Designing a minibinder against the N-terminal domain of RimO

The target is the MTTase N-terminal domain of the ribosomal protein uS12 methylthiotransferase RimO from Anaeromyxobacter sp.

Target sequence: TRVYLHTLGCPKNRVDSEVMLGTLTGAGYRLERDPAQADVIVVNTCGFIESAKEESVDAIVELAGMKQEGRCKKLVVTGCLVQRHAEELSAELPEVDHFLGTGAYAEIARVVSDAQA

Starting binder sequence: PPKLSDEEIERLFREELERRGLSHLINNPRVRRKFRIFLRLFRDQPADVIRRRLRRFVRRIRRAVRRQ

Computed backbone of the complex, before any changes:
Amino acid sequence: TRVYLHTLGCPKNRVDSEVMLGTLTGAGYRLERDPAQADVIVVNTCGFIESAKEESVDAIVELAGMKQEGRCKKLVVTGCLVQRHAEELSAELPEVDHFLGTGAYAEIARVVSDAQA
Amino acid sequence: PPKLSDEEIERLFREELERRGLSHLINNPRVRRKFRIFLRLFRDQPADVIRRRLRRFVRRIRRAVRRQ
């Protein structure tokens, strides 16, 4: 199973993304650099830097298109934009299978798997 | 300073698209969805903040469309 991880640009998010990548590779997922070829897409959003909220909204909507235009079977959105705005985001983004707040990064491998409920 | 209504924010969004030659995108489904999310996140902010965010938002929409 191929995973594309999109990290929005703050230093904390890069560290958190490296942790999530380590967890995913330890669970047997392979990293994919082309979102159109990924079975799973994870978007690690940023809400800390003023411009990052707009960047995160743009990225989520574009990557949600991979459910129709690519191979994506599961879309996970995480990070501090989610922590603050999960209800607002979910109202407009039915393609997103899971929204994870910032405290749930360790859960990423379980959430990405088909076994969760 | 008074808060902008959703209609006023949409008018500013249309003006910003027009200023950048992107008026044809006002009814693009992805653009409409991005704008609806923008409203949900930012409608309660001061007007000057909303204007600044809209300029940045439209600039990113332009980049995303050109990559397609």

All structures and effects described here are predictions from a structural model, and none has been verified by measurement.

The first trial makes the replacement F42->Y in the binder's third helix, where the phenylalanine rests against target K53. The predicted consequence for complex formation is negligible. The new hydroxyl allows a hydrogen bond to target E50, but the packing on K53 is lost, so one interaction may simply offset the other. The starting design remains the current lead.

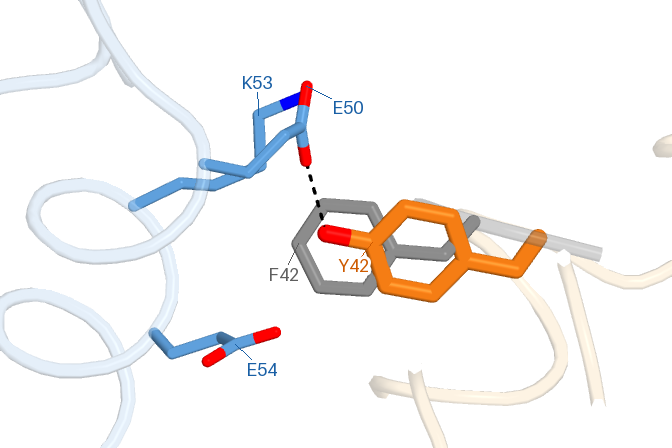
F42->Y beside target E50, K53 and E54, with the old side chain in gray, the new one in orange and target residues in blue. Here and below, any dashes link polar atoms that lie close in one sampled model; the text goes by what most predictions agree on, which may be fewer bonds.

Next comes R30->K, also in the third helix. The arginine lies against target V61 and E62 and forms salt bridges with E62 and E69. With this replacement, predicted binding holds steady. Lysine keeps the salt bridges and the V61 contact, suggesting that either basic side chain can serve. The current lead is unchanged.

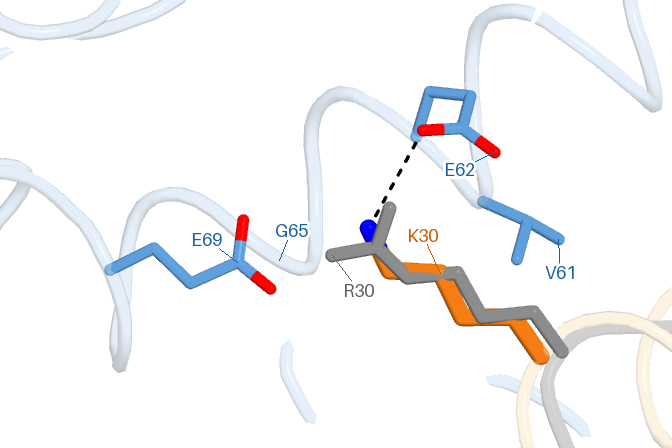
R30->K with target V61, E62, G65 and E69.

The third trial is R33->Y + R52->V. Binder R33 touches target V61 and pairs with E95, while R52, in the fourth helix, pairs with target E50. With both installed, the design is expected to be a far inferior binder, and it is set aside. The model finds no reliable placement on the target. Removing positive charge opposite an acidic surface may contribute, but neither replacement can be singled out.

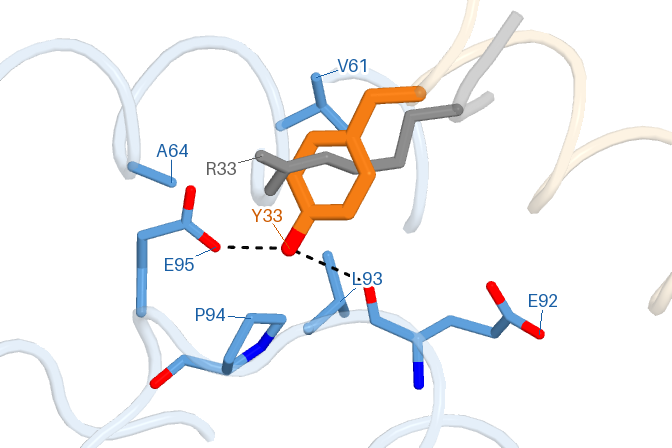
R33->Y with target V61, A64, E92, L93, P94 and E95.

R33->M + K34->L changes R33 along with its neighbor, a lysine that lies across target D58, V61 and E62 and forms salt bridges with the acidic pair. The computed consequence is a large loss, again with no dependable bound arrangement, and the pair is dropped. Methionine and leucine could in principle cover V61, but they offer no polar partner to the surrounding carboxylates, which may explain their joint effect.

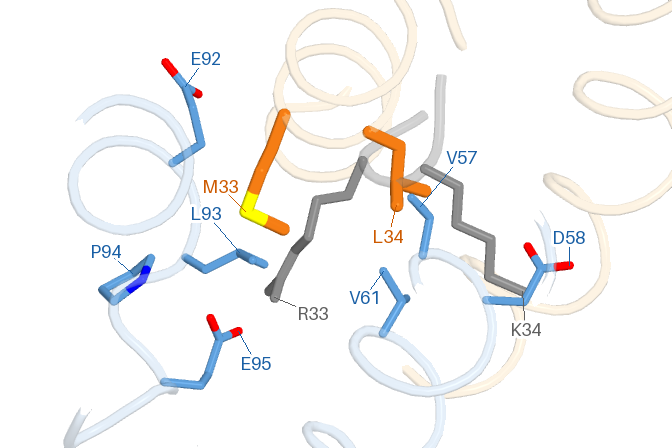
R33->M + K34->L with target V57, D58, V61, E92, L93, P94 and E95.

R30->I puts a branched hydrocarbon in place of the arginine that reaches target V61, E62 and E69. Modelled binding stays about level, and the current lead stands. Isoleucine only grazes V61 and makes no salt bridge, while binder R53 and R60 pick up pairings with target E50 and D58. The salt bridges at position 30 therefore appear dispensable in this design.

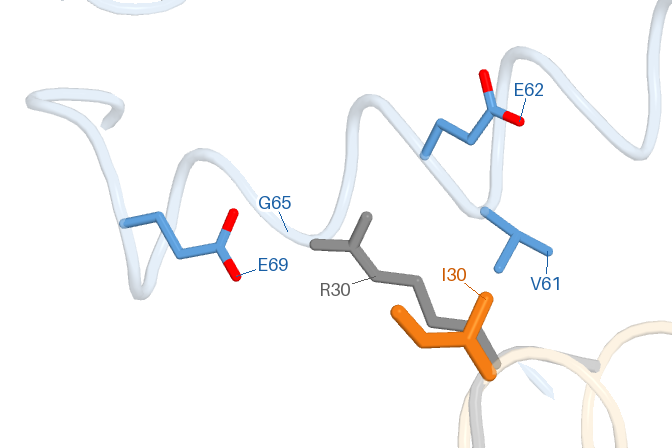
R30->I with target V61, E62, G65 and E69.

The sixth trial is R36->W + I61->K. Binder R36 packs and pairs with target E92, and binder I61, in the fourth helix, just brushes target D58. This variant is predicted to be a much poorer binder and is not kept. K61 gains a salt bridge to D58, but W36 scarcely reaches E92. The cost could come from losing the E92 pairing, from disturbing the binder's own packing at position 61, or from both.

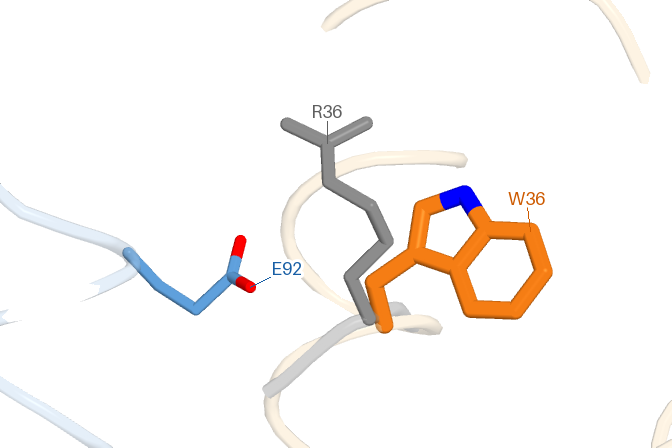
R36->W with target E92.

F57->P alters a residue in the binder's fourth helix that leans on target E54. The predicted effect on complex formation is a loss, so phenylalanine stays. Proline still touches E54, but binder R53 loses its hydrogen bond to the backbone of target E50. Proline lacks the amide hydrogen that a helix needs, and it probably distorts this stretch of the interface.

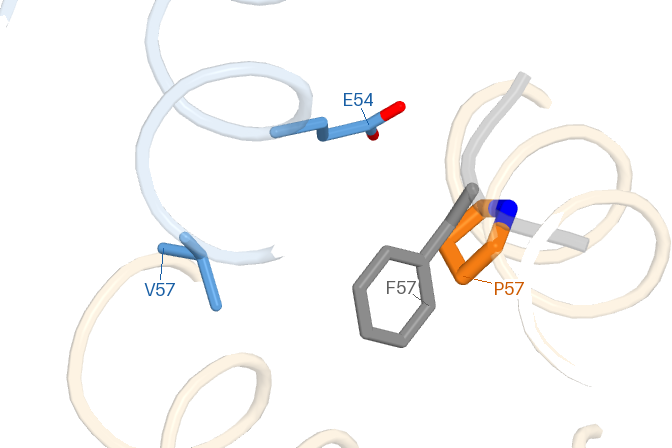
F57->P with target E54 and V57.

Farther along that helix, A64->E replaces an alanine in marginal contact with target D58 and E62. With the glutamate, computed binding is essentially unchanged, and the current lead stays. E64 makes no lasting contact, and binder R30 and K34 lose their salt bridges to E62, while R60 gains one to D58. The new charge may be tolerated because it can avoid the target.

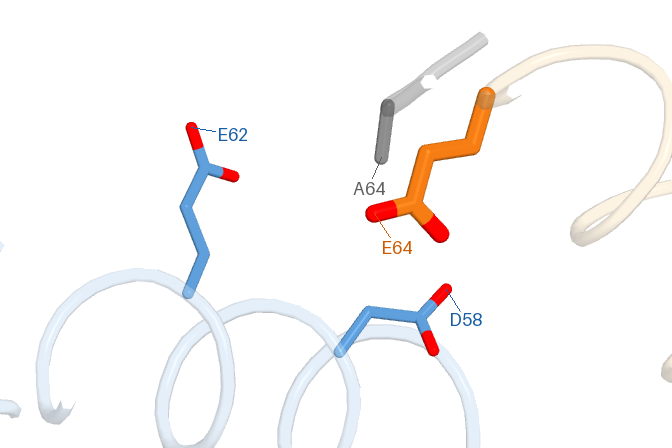
A64->E with target D58 and E62.

The ninth trial, R33->Q, changes only the arginine that touches target V61 and pairs with E95. With glutamine installed, the design is predicted to be a superior binder, and it becomes the current lead. Q33 keeps the V61 contact and forms hydrogen bonds with E95 and the backbone of target E92. A shorter, neutral amide seems to fit this site better than arginine does. Elsewhere, binder F42 now also touches target E54, and R53 takes over from R52 in pairing with target E50.

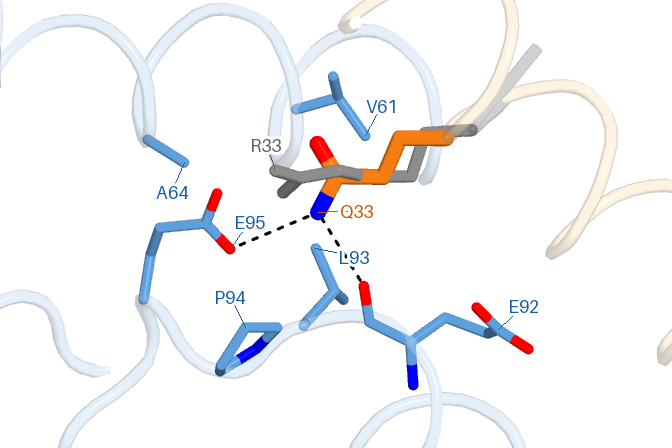
R33->Q with target V61, A64, E92, L93, P94 and E95.

In the new lead, A64->R replaces a binder alanine that hardly reaches target E62. The modelled consequence is a gain, and R64 joins Q33 in the current lead. The arginine lies against E62 and forms a salt bridge with it. It probably helps by combining length with positive charge, reaching a carboxylate that neither alanine nor glutamate could engage.

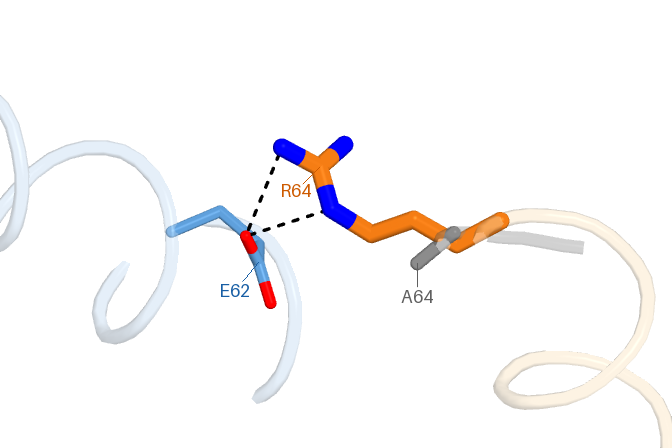
A64->R with target E62.

The next trial is I9->R + F42->Y. Binder I9 sits in the first helix without steady target contact, and F42 rests on target K53 and E54. With these replacements, predicted binding weakens, and neither is retained. R9 also makes no steady contact. Y42 trades its packing for hydrogen bonds to target E50 and E54, and binder R53 loses its hold on E54. This trial alone cannot apportion the loss.

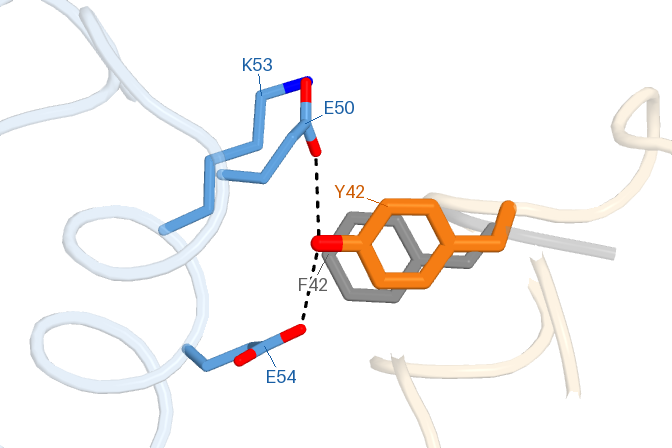
F42->Y in the paired trial, with target E50, K53 and E54.

F42->Y is then tested by itself, changing the same ring that covers target K53 and E54. The result is expected to be an inferior binder, so F42 stays. Y42 again forms a hydrogen bond to E50 at the expense of packing. The exchange was neutral in the starting design, but phenylalanine now touches E54 as well and may have more to lose. A replacement's effect can depend on its background.

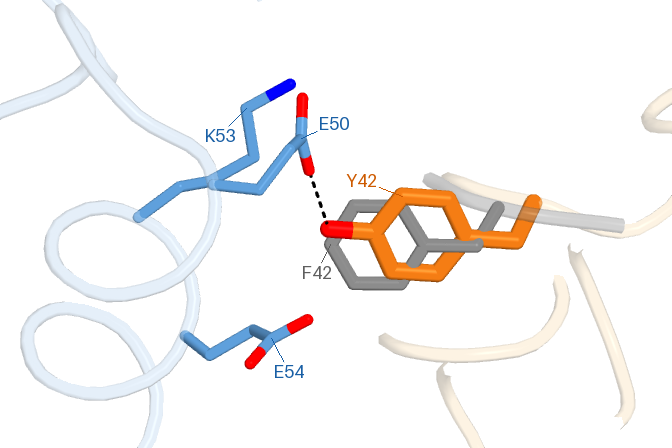
F42->Y alone, with target E50, K53 and E54.

Trial thirteen is R30->K + V49->E. Binder R30 touches target V61 and pairs with E62 and E69, whereas binder V49 has no persistent target contact. The predicted consequence for complex formation is a gain, and both enter the current lead. K30 preserves the arginine's contacts, E49 makes none of note, and R64 adds a salt bridge to target D58 as R60 loses those to E54 and D58. These shifts do not clearly explain the gain. R30->K was neutral in an earlier background, but V49->E has not been tried alone, so the credit belongs to the pair.

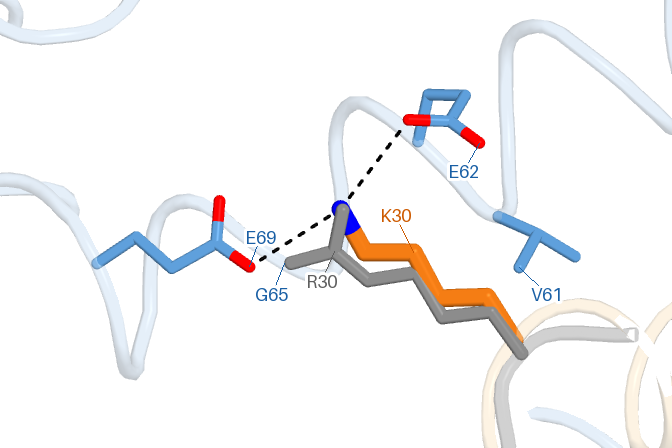
R30->K in the paired trial, with target V61, E62, G65 and E69.

R56->G removes a side chain in the binder's fourth helix that forms a salt bridge with target E54. With glycine, computed binding weakens, and the arginine is kept. G56 does not engage the target, and although binder R60 now pairs with E54 and D58, R53 loses contacts with E50 and E54. Both the missing charge and glycine's tendency to loosen helices are plausible causes.

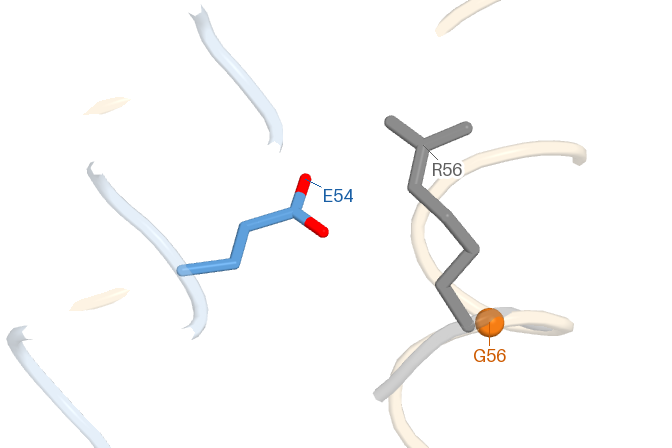
R56->G with target E54.

K30->D reverses the charge of the binder residue that touches target V61 and pairs with E62 and E69. With aspartate installed, the design is predicted to be a far weaker binder, and K30 stays. D30 still touches V61 but has no salt bridges. Isoleucine gave up those same pairings at little cost in the starting design, so repulsion from the target's glutamates is the likelier explanation.

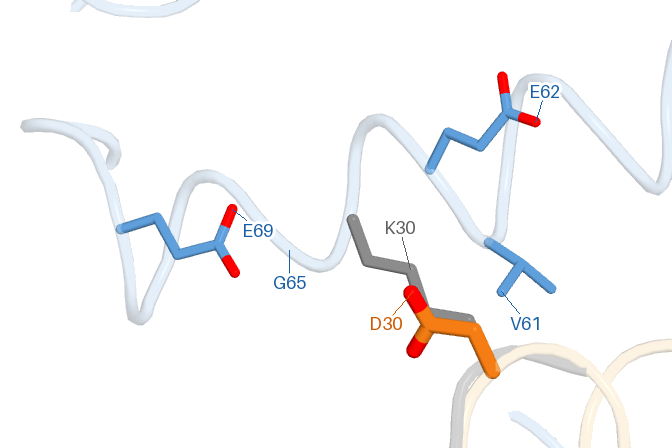
K30->D with target V61, E62, G65 and E69.

Q45->Y + R60->K changes a binder loop residue that skims target E50 and a helical arginine that lies against target E55 and D58. The modelled consequence is a loss, and the pair is not adopted. Y45 only brushes E50 and K53, while K60 keeps E55 but loses D58. Reduced coverage of D58 may matter, though the replacements were not tested separately.

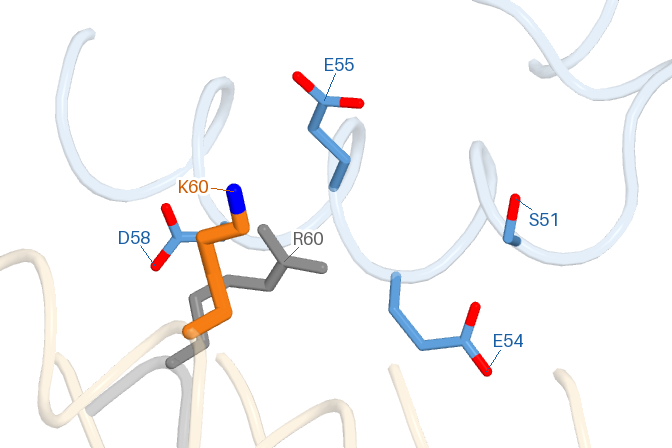
R60->K with target S51, E54, E55 and D58.

The best design overall comes from trial thirteen and carries R30->K + R33->Q + V49->E + A64->R. It is predicted to bind far better than the starting design, with a confidently modelled interface.

Final binder sequence: PPKLSDEEIERLFREELERRGLSHLINNPKVRQKFRIFLRLFRDQPADEIRRRLRRFVRRIRRRVRRQ

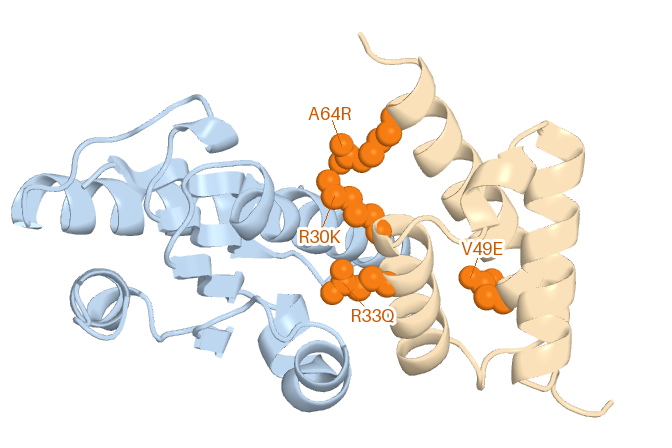
The final complex, with the target in pale blue, the binder in pale orange and side chains that differ from the start as orange spheres.

Against this acidic, mostly helical surface, the predictions favor long basic side chains on the binder's third and fourth helices. Binder K30, K34 and R64 address target D58, E62 and E69, while R36 and R40 pair with E92. Binder R53 and R56 pair with the E50 and E54 patch, and R60 lies along E55 and D58.

Neutral residues complete the modelled interface. Position 33 favors glutamine, which bonds to target E95 and the E92 backbone. Binder I37 packs against target V57 and L93, L41 against H85, and F42 against K53 and E54. The predictions argue against aspartate at 30, tyrosine at 42 in the improved design, and glycine at 56 or proline at 57. On the less direct evidence of paired replacements, they also discourage exchanging the polar or basic residues at 33, 34 and 36 for hydrophobic ones.